Residue replacements in a nanobody directed at an Aeromonas LSM domain-containing protein

Target, the LSM domain-containing protein: MASEHEIRSMIGKRVMLEKKSGAKFFGTLLSFQKERNRVTLGNLTIINKSGGITSTTEKRYFNADSKITPEIA

Starting nanobody, numbered sequentially along the chain: QVQLQESGGGLVQPGGSLRLSCIASGRISNIEIMGWFRQVPGKERTFVSGIIWRSGFAYYVNSVKGRFTISRDRAKNTVYLQMNSLKPEDTAVYYCAAFDASLNKTYWGQGTQVTVSS

Structure prediction before any mutation:
Amino acid sequence: MASEHEIRSMIGKRVMLEKKSGAKFFGTLLSFQKERNRVTLGNLTIINKSGGITSTTEKRYFNADSKITPEIA
Amino acid sequence: QVQLQESGGGLVQPGGSLRLSCIASGRISNIEIMGWFRQVPGKERTFVSGIIWRSGFAYYVNSVKGRFTISRDRAKNTVYLQMNSLKPEDTAVYYCAAFDASLNKTYWGQGTQVTVSS
Repeated sequence: MASEHEIRSMIGKRVMLEKKSGAKFFGTLLSFQKERNRVTLGNLTIINKSGGITSTTEKRYFNADSKITPEIA
Repeated sequence: QVQLQESGGGLVQPGGSLRLSCIASGRISNIEIMGWFRQVPGKERTFVSGIIWRSGFAYYVNSVKGRFTISRDRAKNTVYLQMNSLKPEDTAVYYCAAFDASLNKTYWGQGTQVTVSS
């Protein structure tokens, strides 16, 4: 689980967000709202565990407690 | 418009290794992700490993972490899956996949059989 400082350092960068279900979300980290425990990702590519891969330009909100990893170190 | 050709499957004993290859051809300039899925007869195809084509970022299903390594050679338009410490539960048909983000479309190879048995 990333700290607030780590999340803010990734704003504007491509990240992978993984839900506990195993679904993976690759997108640009657009913002972090600490008071709502929320991150916003855009330009997503989504991979579910059953093999579905899809992409969307729609922004989506995620729990900031999700596992978030920078795509490029 | 994208063709994928897998190779490298076979029969191995538990603990053995195999290396799968997948060569992509056709209109591949917009491929964002390549990866591997596997399917056991009577079950749905499941994710194994993927790689972001441009960055080389690799990711895996938990059951193969530490045993399987995905890599790519951009000059050869080829993705590889090095499978070490193979277990009987890894037995499946392995499919290469390539995702075109601009068309929101996944292309699939024909599959290659991996059998882990004593």

All structures and binding outcomes described here come from computation, and none from experiment.

Step 1. Replacing F with L at nanobody position 57, in CDR2, is predicted to be deleterious. F57 lies against target M16, F26, T69 and E71, whereas the L57 variant cannot be placed reliably on the target. Leucine is hydrophobic too, so this patch probably needs the breadth of an aromatic ring. F57 is retained.

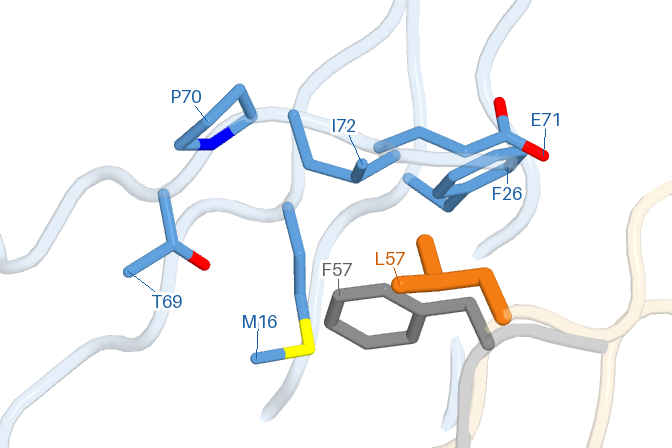
F to L at position 57, near target M16, F26, T69 and E71, with the old side chain in gray, the new one in orange and target residues in blue. Dashes in these pictures mark polar contacts in a single prediction; the text follows the consensus of the predictions, so the two can differ.

Step 2. With A to K at position 101, in CDR3, the nanobody is expected to be a much stronger binder. A101 hydrogen-bonds to target S55 through its backbone. K101 instead forms a hydrogen bond with target T45, and new contacts appear elsewhere: nanobody E32 rests against T45, and framework F47 meets target K24 and I47. The lysine's reach and these additions may outweigh its proximity to the like-charged target R14. This variant becomes the best design so far.

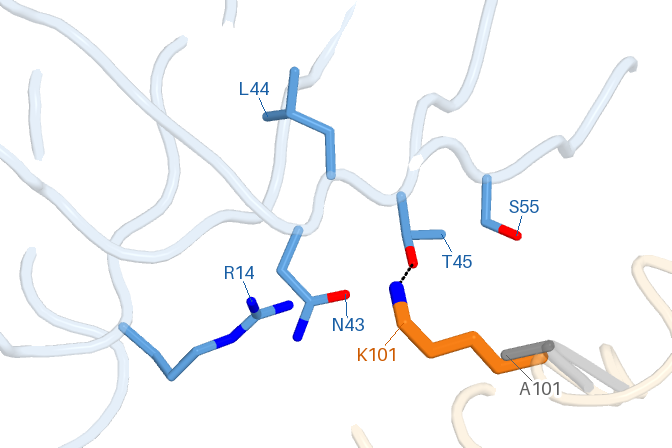
A to K at position 101, with target R14, N43, T45 and S55.

Step 3. N to Y at position 104, in CDR3, is predicted to be strongly deleterious. N104 hydrogen-bonds to target T54 and to the backbone of target S55; with tyrosine, no dependable binding arrangement emerges. A small amide seems to suit this polar stretch of strand better than a bulky ring, and N104 stays.

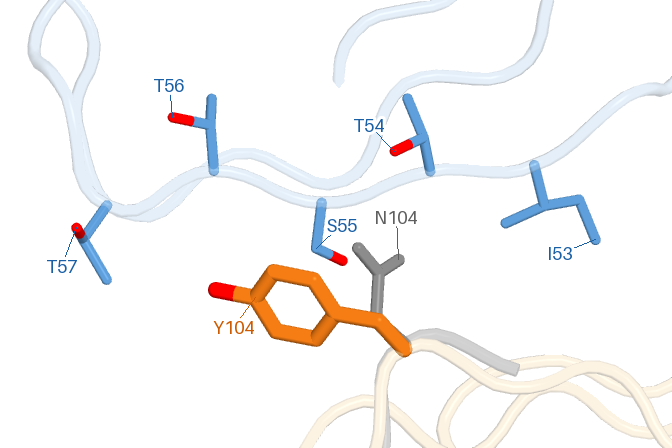
N to Y at position 104, beside target I53 through T57.

Step 4. A much weaker binder is expected from T to F at position 106, in CDR3. T106 only grazes target I53, yet the F106 complex is modelled with little certainty. So marginal a contact does not explain the result, although the large ring might crowd the interface or disturb the loop. The replacement is dropped.

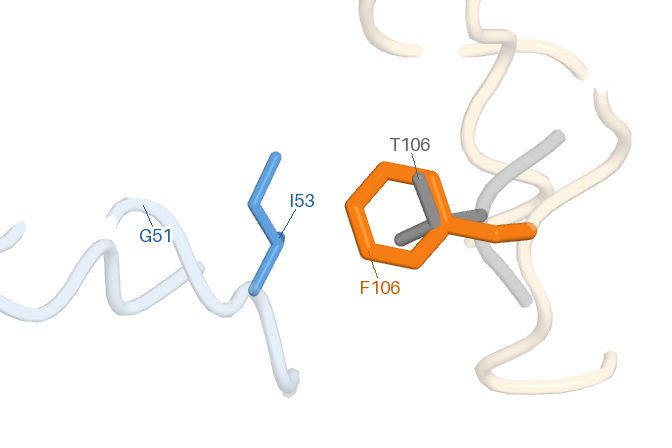
T to F at position 106, with target G51 and I53.

Step 5. Two CDR1 replacements, E to L at position 32 and I to N at position 33, are together predicted to be highly deleterious. E32 forms a salt bridge with target R14 and a hydrogen bond with target T45, while I33 touches target F26. The variant has no well-defined placement. It removes a charged group from polar partners and puts an amide in place of a hydrophobic contact; either could be responsible. Neither is kept.

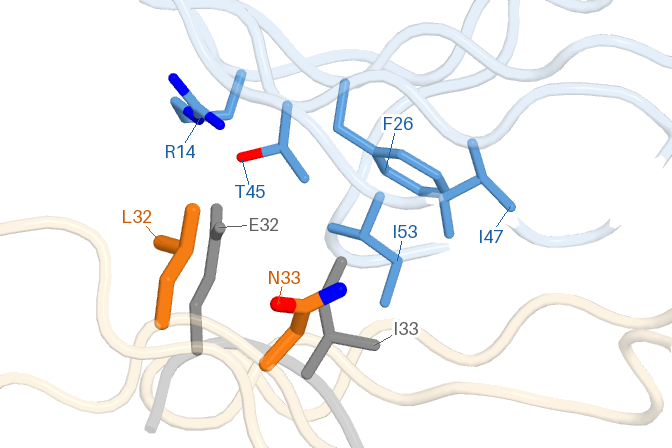
E to L at position 32 and I to N at position 33, with target R14, F26, T45, I47 and I53.

Step 6. The replacement of K with E at position 101 is expected to give a far weaker binder. K101 hydrogen-bonds to target T45 and sits near target R14, so an acid might seem the better match, but the E101 variant yields no trustworthy complex. Simple charge pairing evidently does not govern this site; lysine's length or its ability to donate hydrogen bonds may matter more. K101 remains.

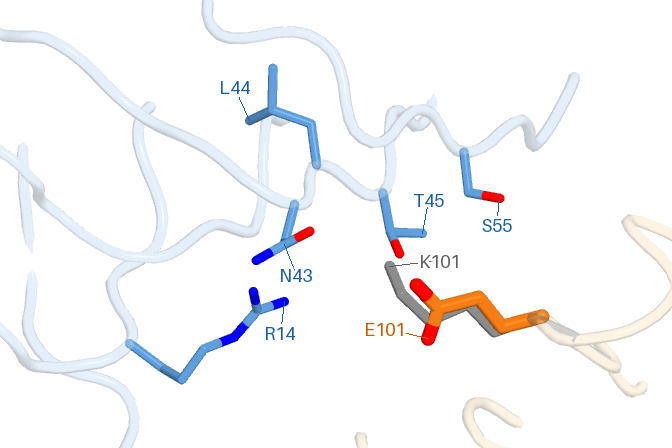
K to E at position 101, near target R14, N43, T45 and S55.

Step 7. F to I at position 99, in CDR3, is predicted to be severely deleterious. The ring of F99 spreads across target T45, I53, T54 and S55, and with I99 the nanobody's position becomes uncertain. A shorter, branched side chain probably cannot cover the same strand surface. The best design so far is unchanged.

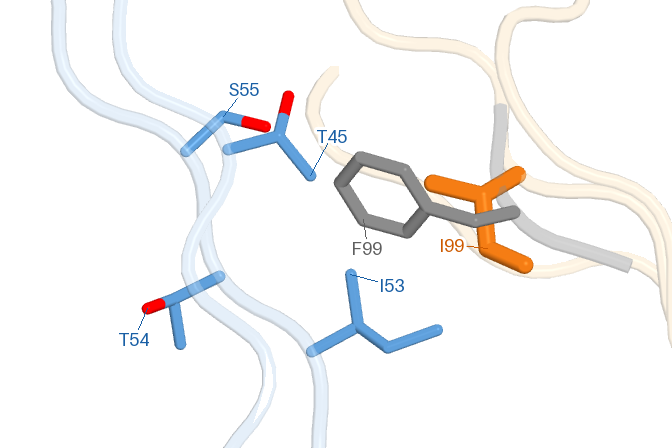
F to I at position 99, with target T45, I53, T54 and S55.

Step 8. Combining F to Y at position 57 with F to Y at position 99 is predicted to be beneficial. Y57 keeps the contacts with target M16, F26 and E71, though not T69. Y99 leaves target T45, stays against I53 and T54, and hydrogen-bonds to both the side chain and backbone of S55. Nanobody I33 gains contact with target I47 and I53, and nanobody F47 with target G51. Lost are the salt bridge from E32 to target R14 and the contacts of framework F37 with target I53 and F47 with target K24. Adding a hydroxyl while preserving the ring is a plausible advantage, particularly at position 99, but the two replacements are not separated. Both enter the best design so far.

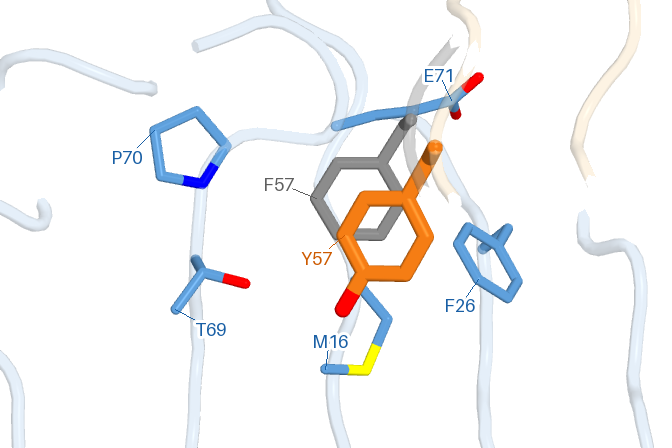
F to Y at position 57, with target M16, F26, T69, P70 and E71.

Step 9. With Y to L at position 99, a much weaker binder is expected. Y99 contacts target I53 and T54 and hydrogen-bonds to target S55; leucine has neither ring nor hydroxyl, and no convincing complex is obtained. Together with step 7, this suggests that the position needs an aromatic side chain and that hydrophobicity alone is insufficient. Y99 is kept.

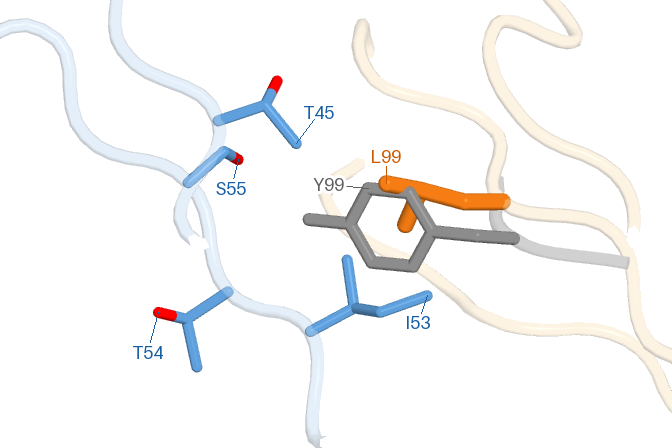
Y to L at position 99, alongside target T45, I53, T54 and S55.

Step 10. S to D at position 55, in CDR2, paired with N to D at position 104, is predicted to be strongly deleterious. Nanobody S55 hydrogen-bonds to target E71 and touches target I72, whereas D55 has no persistent partner. D104 preserves the hydrogen bond to target T54, but the nanobody binds in a different orientation. Repulsion between D55 and E71 is a reasonable explanation, although D104 may contribute. Both replacements are discarded.

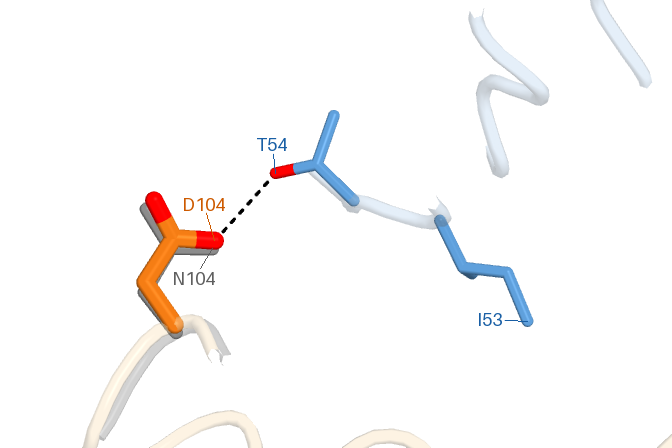
N to D at position 104, near target I53 and T54, with the previous nanobody superposed on the new pose.

Step 11. The variant with I to A at position 33 is expected to be a weaker binder. I33 nestles against target I47 and I53, while A33 makes only glancing contact with I53. Nanobody F37 also loses target G51, and nanobody I52 and Y57 lose their contacts with target E71. Shortening the side chain probably leaves a hydrophobic site underfilled and loosens the wider fit. I33 stays.

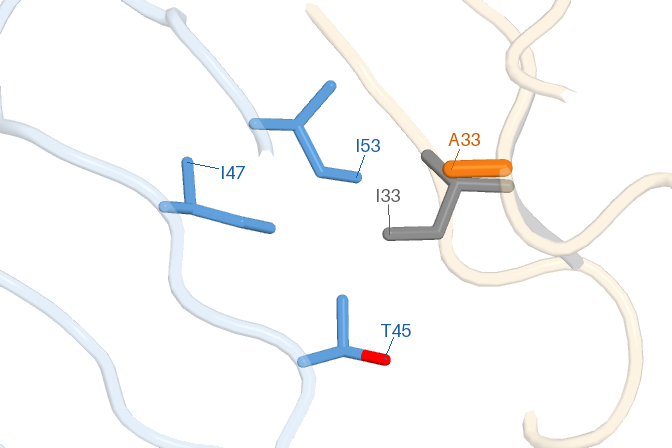
I to A at position 33, with target T45, I47 and I53.

Step 12. I to L at position 52, in CDR2, together with N to Y at position 104, is predicted to be markedly deleterious. L52 touches target F26 and E71, just as I52 does. Y104 leans on target S55 but lacks the asparagine's hydrogen bond to target T54. Nanobody E32 regains its salt bridge with target R14, and K101 loses a hydrogen bond to target N43. Step 3 makes Y104 the likelier cause, but the effect of L52 alone is unknown. Neither is carried forward.

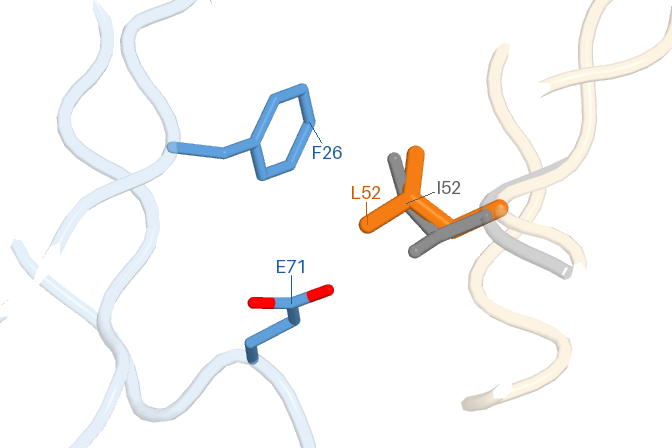
I to L at position 52, with target F26 and E71.

Step 13. A stronger binder is expected from I to M at position 52. M52 meets the same target residues as I52, F26 and E71, while nanobody K101 loses its hydrogen bond to target N43 and its contact with target S55. These contacts do not account for the gain; the flexible, unbranched methionine may simply fit more closely against the F26 ring. The best design so far now includes M52.

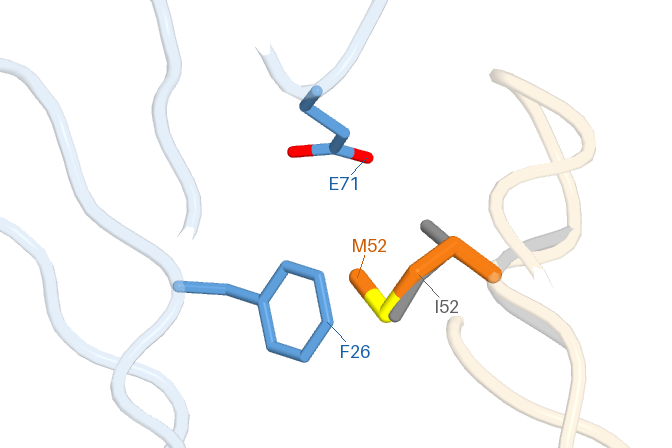
I to M at position 52, beside target F26 and E71.

Step 14. I to R at position 33 and Y to F at position 57 are jointly predicted to be highly deleterious. R33 keeps contact with target I53 but not I47. F57 retains target M16 and F26 and exchanges E71 for K24 and I47. The nanobody shifts: its K65 gains a hydrogen bond to the target K49 backbone, its S55 loses the one to target E71, and framework F37 and F47 leave target G51 and S50, respectively. Because earlier designs accommodate F57, a charge at the hydrophobic position 33 is the more probable cause, though it is not tested alone. Both are rejected.

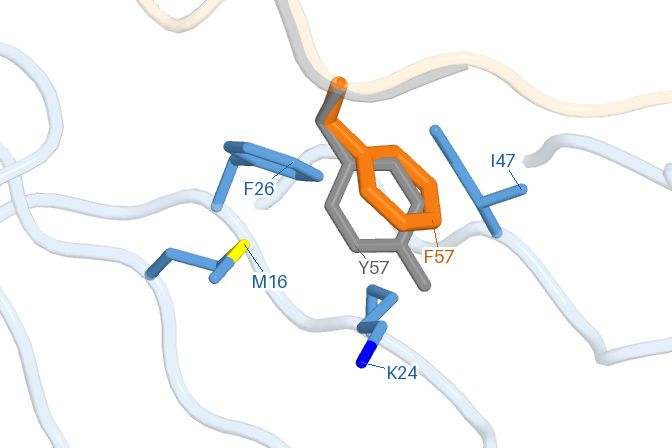
Y to F at position 57, near target M16, K24, F26 and I47, with the previous nanobody overlaid on the new pose.

Step 15. With Y to T at position 57 and N to Q at position 104, the nanobody is expected to be a far weaker binder. T57 hydrogen-bonds to the backbone of target E71 but gives up the ring's contacts with M16 and F26. Q104 merely brushes target S55, without the asparagine's hydrogen bonds to T54 and the S55 backbone. The nanobody moves, restoring the salt bridge from E32 to target R14 while separating I33 from target I53. Either the missing ring or the longer amide could explain the decline, and neither replacement is adopted.

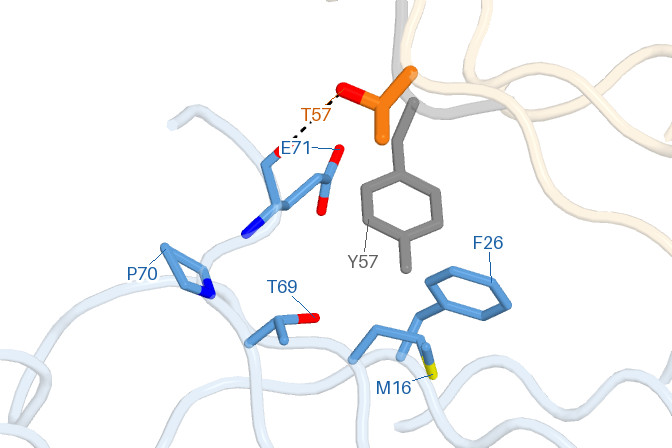
Y to T at position 57, with target M16, F26, T69, P70 and E71.

Step 16. E to N at position 32, combined with I to Y at position 33, is predicted to be strongly deleterious. N32 keeps the hydrogen bond to target T45 but no longer rests against it, and Y33 contacts target I47 and I53 as I33 does. Framework F47 loses target S50 and G51, although nanobody Y59, Y99 and N104 gain contacts and K101 no longer lies close to target R14. The contacts explain little of so large a decline; the bulkier Y33 or the loss of the E32 charge may alter the fit. E32 and I33 are retained.

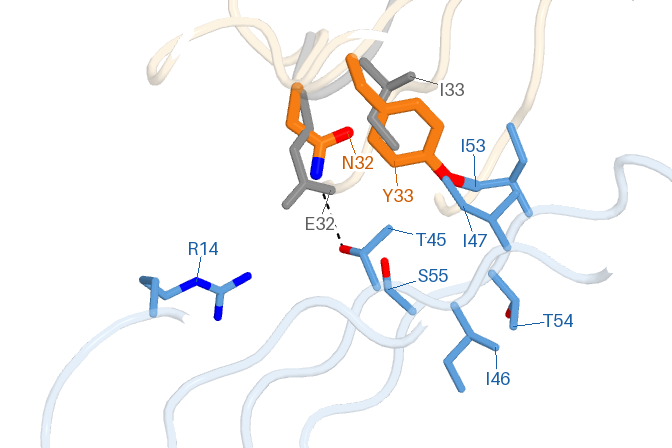
E to N at position 32 and I to Y at position 33, with target R14, T45, I47 and I53 through S55.

The best design overall is that of step 13, carrying I to M at position 52, F to Y at positions 57 and 99, and A to K at position 101. Its interface is modelled with confidence, and it is expected to be a much stronger binder than the starting nanobody.

Final sequence: QVQLQESGGGLVQPGGSLRLSCIASGRISNIEIMGWFRQVPGKERTFVSGIMWRSGYAYYVNSVKGRFTISRDRAKNTVYLQMNSLKPEDTAVYYCAAYDKSLNKTYWGQGTQVTVSS

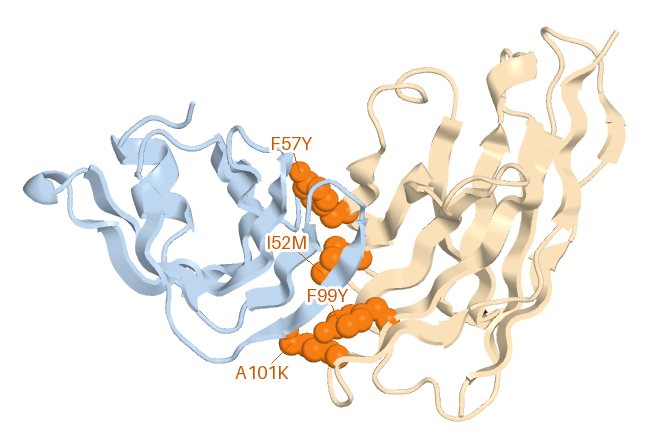
The whole final complex, with the target in pale blue, the nanobody in pale orange and side chains that differ from the start as orange spheres.

Against this target, the predictions favor aromatic rings at nanobody positions 57 and 99, with the tyrosine pair preferred. Y57 covers target M16 and F26, and Y99 lies along target I53 and T54 while hydrogen-bonding to S55. Methionine is favored at position 52, against target F26 and E71, and isoleucine at position 33, against target I47 and I53. Nanobody Y59 extends the interface to target K24 and I47, and framework F37 and F47 meet the target around G51, although these positions are not varied.

Among polar residues, the predictions favor lysine at position 101, which hydrogen-bonds to target T45 despite the nearby R14, and asparagine at position 104, for target T54 and the S55 backbone. On evidence from paired replacements only, they also support keeping nanobody E32 beside target T45 and nanobody S55 beside target E71. The salt bridge to R14 appears dispensable, since the final design lacks it. The predictions disfavor non-aromatic side chains at positions 57 and 99, alanine at 33, glutamate at 101, and bulky rings at 104 and 106. Less certainly, they argue against an acid at 55 and a polar, charged or larger residue at 33.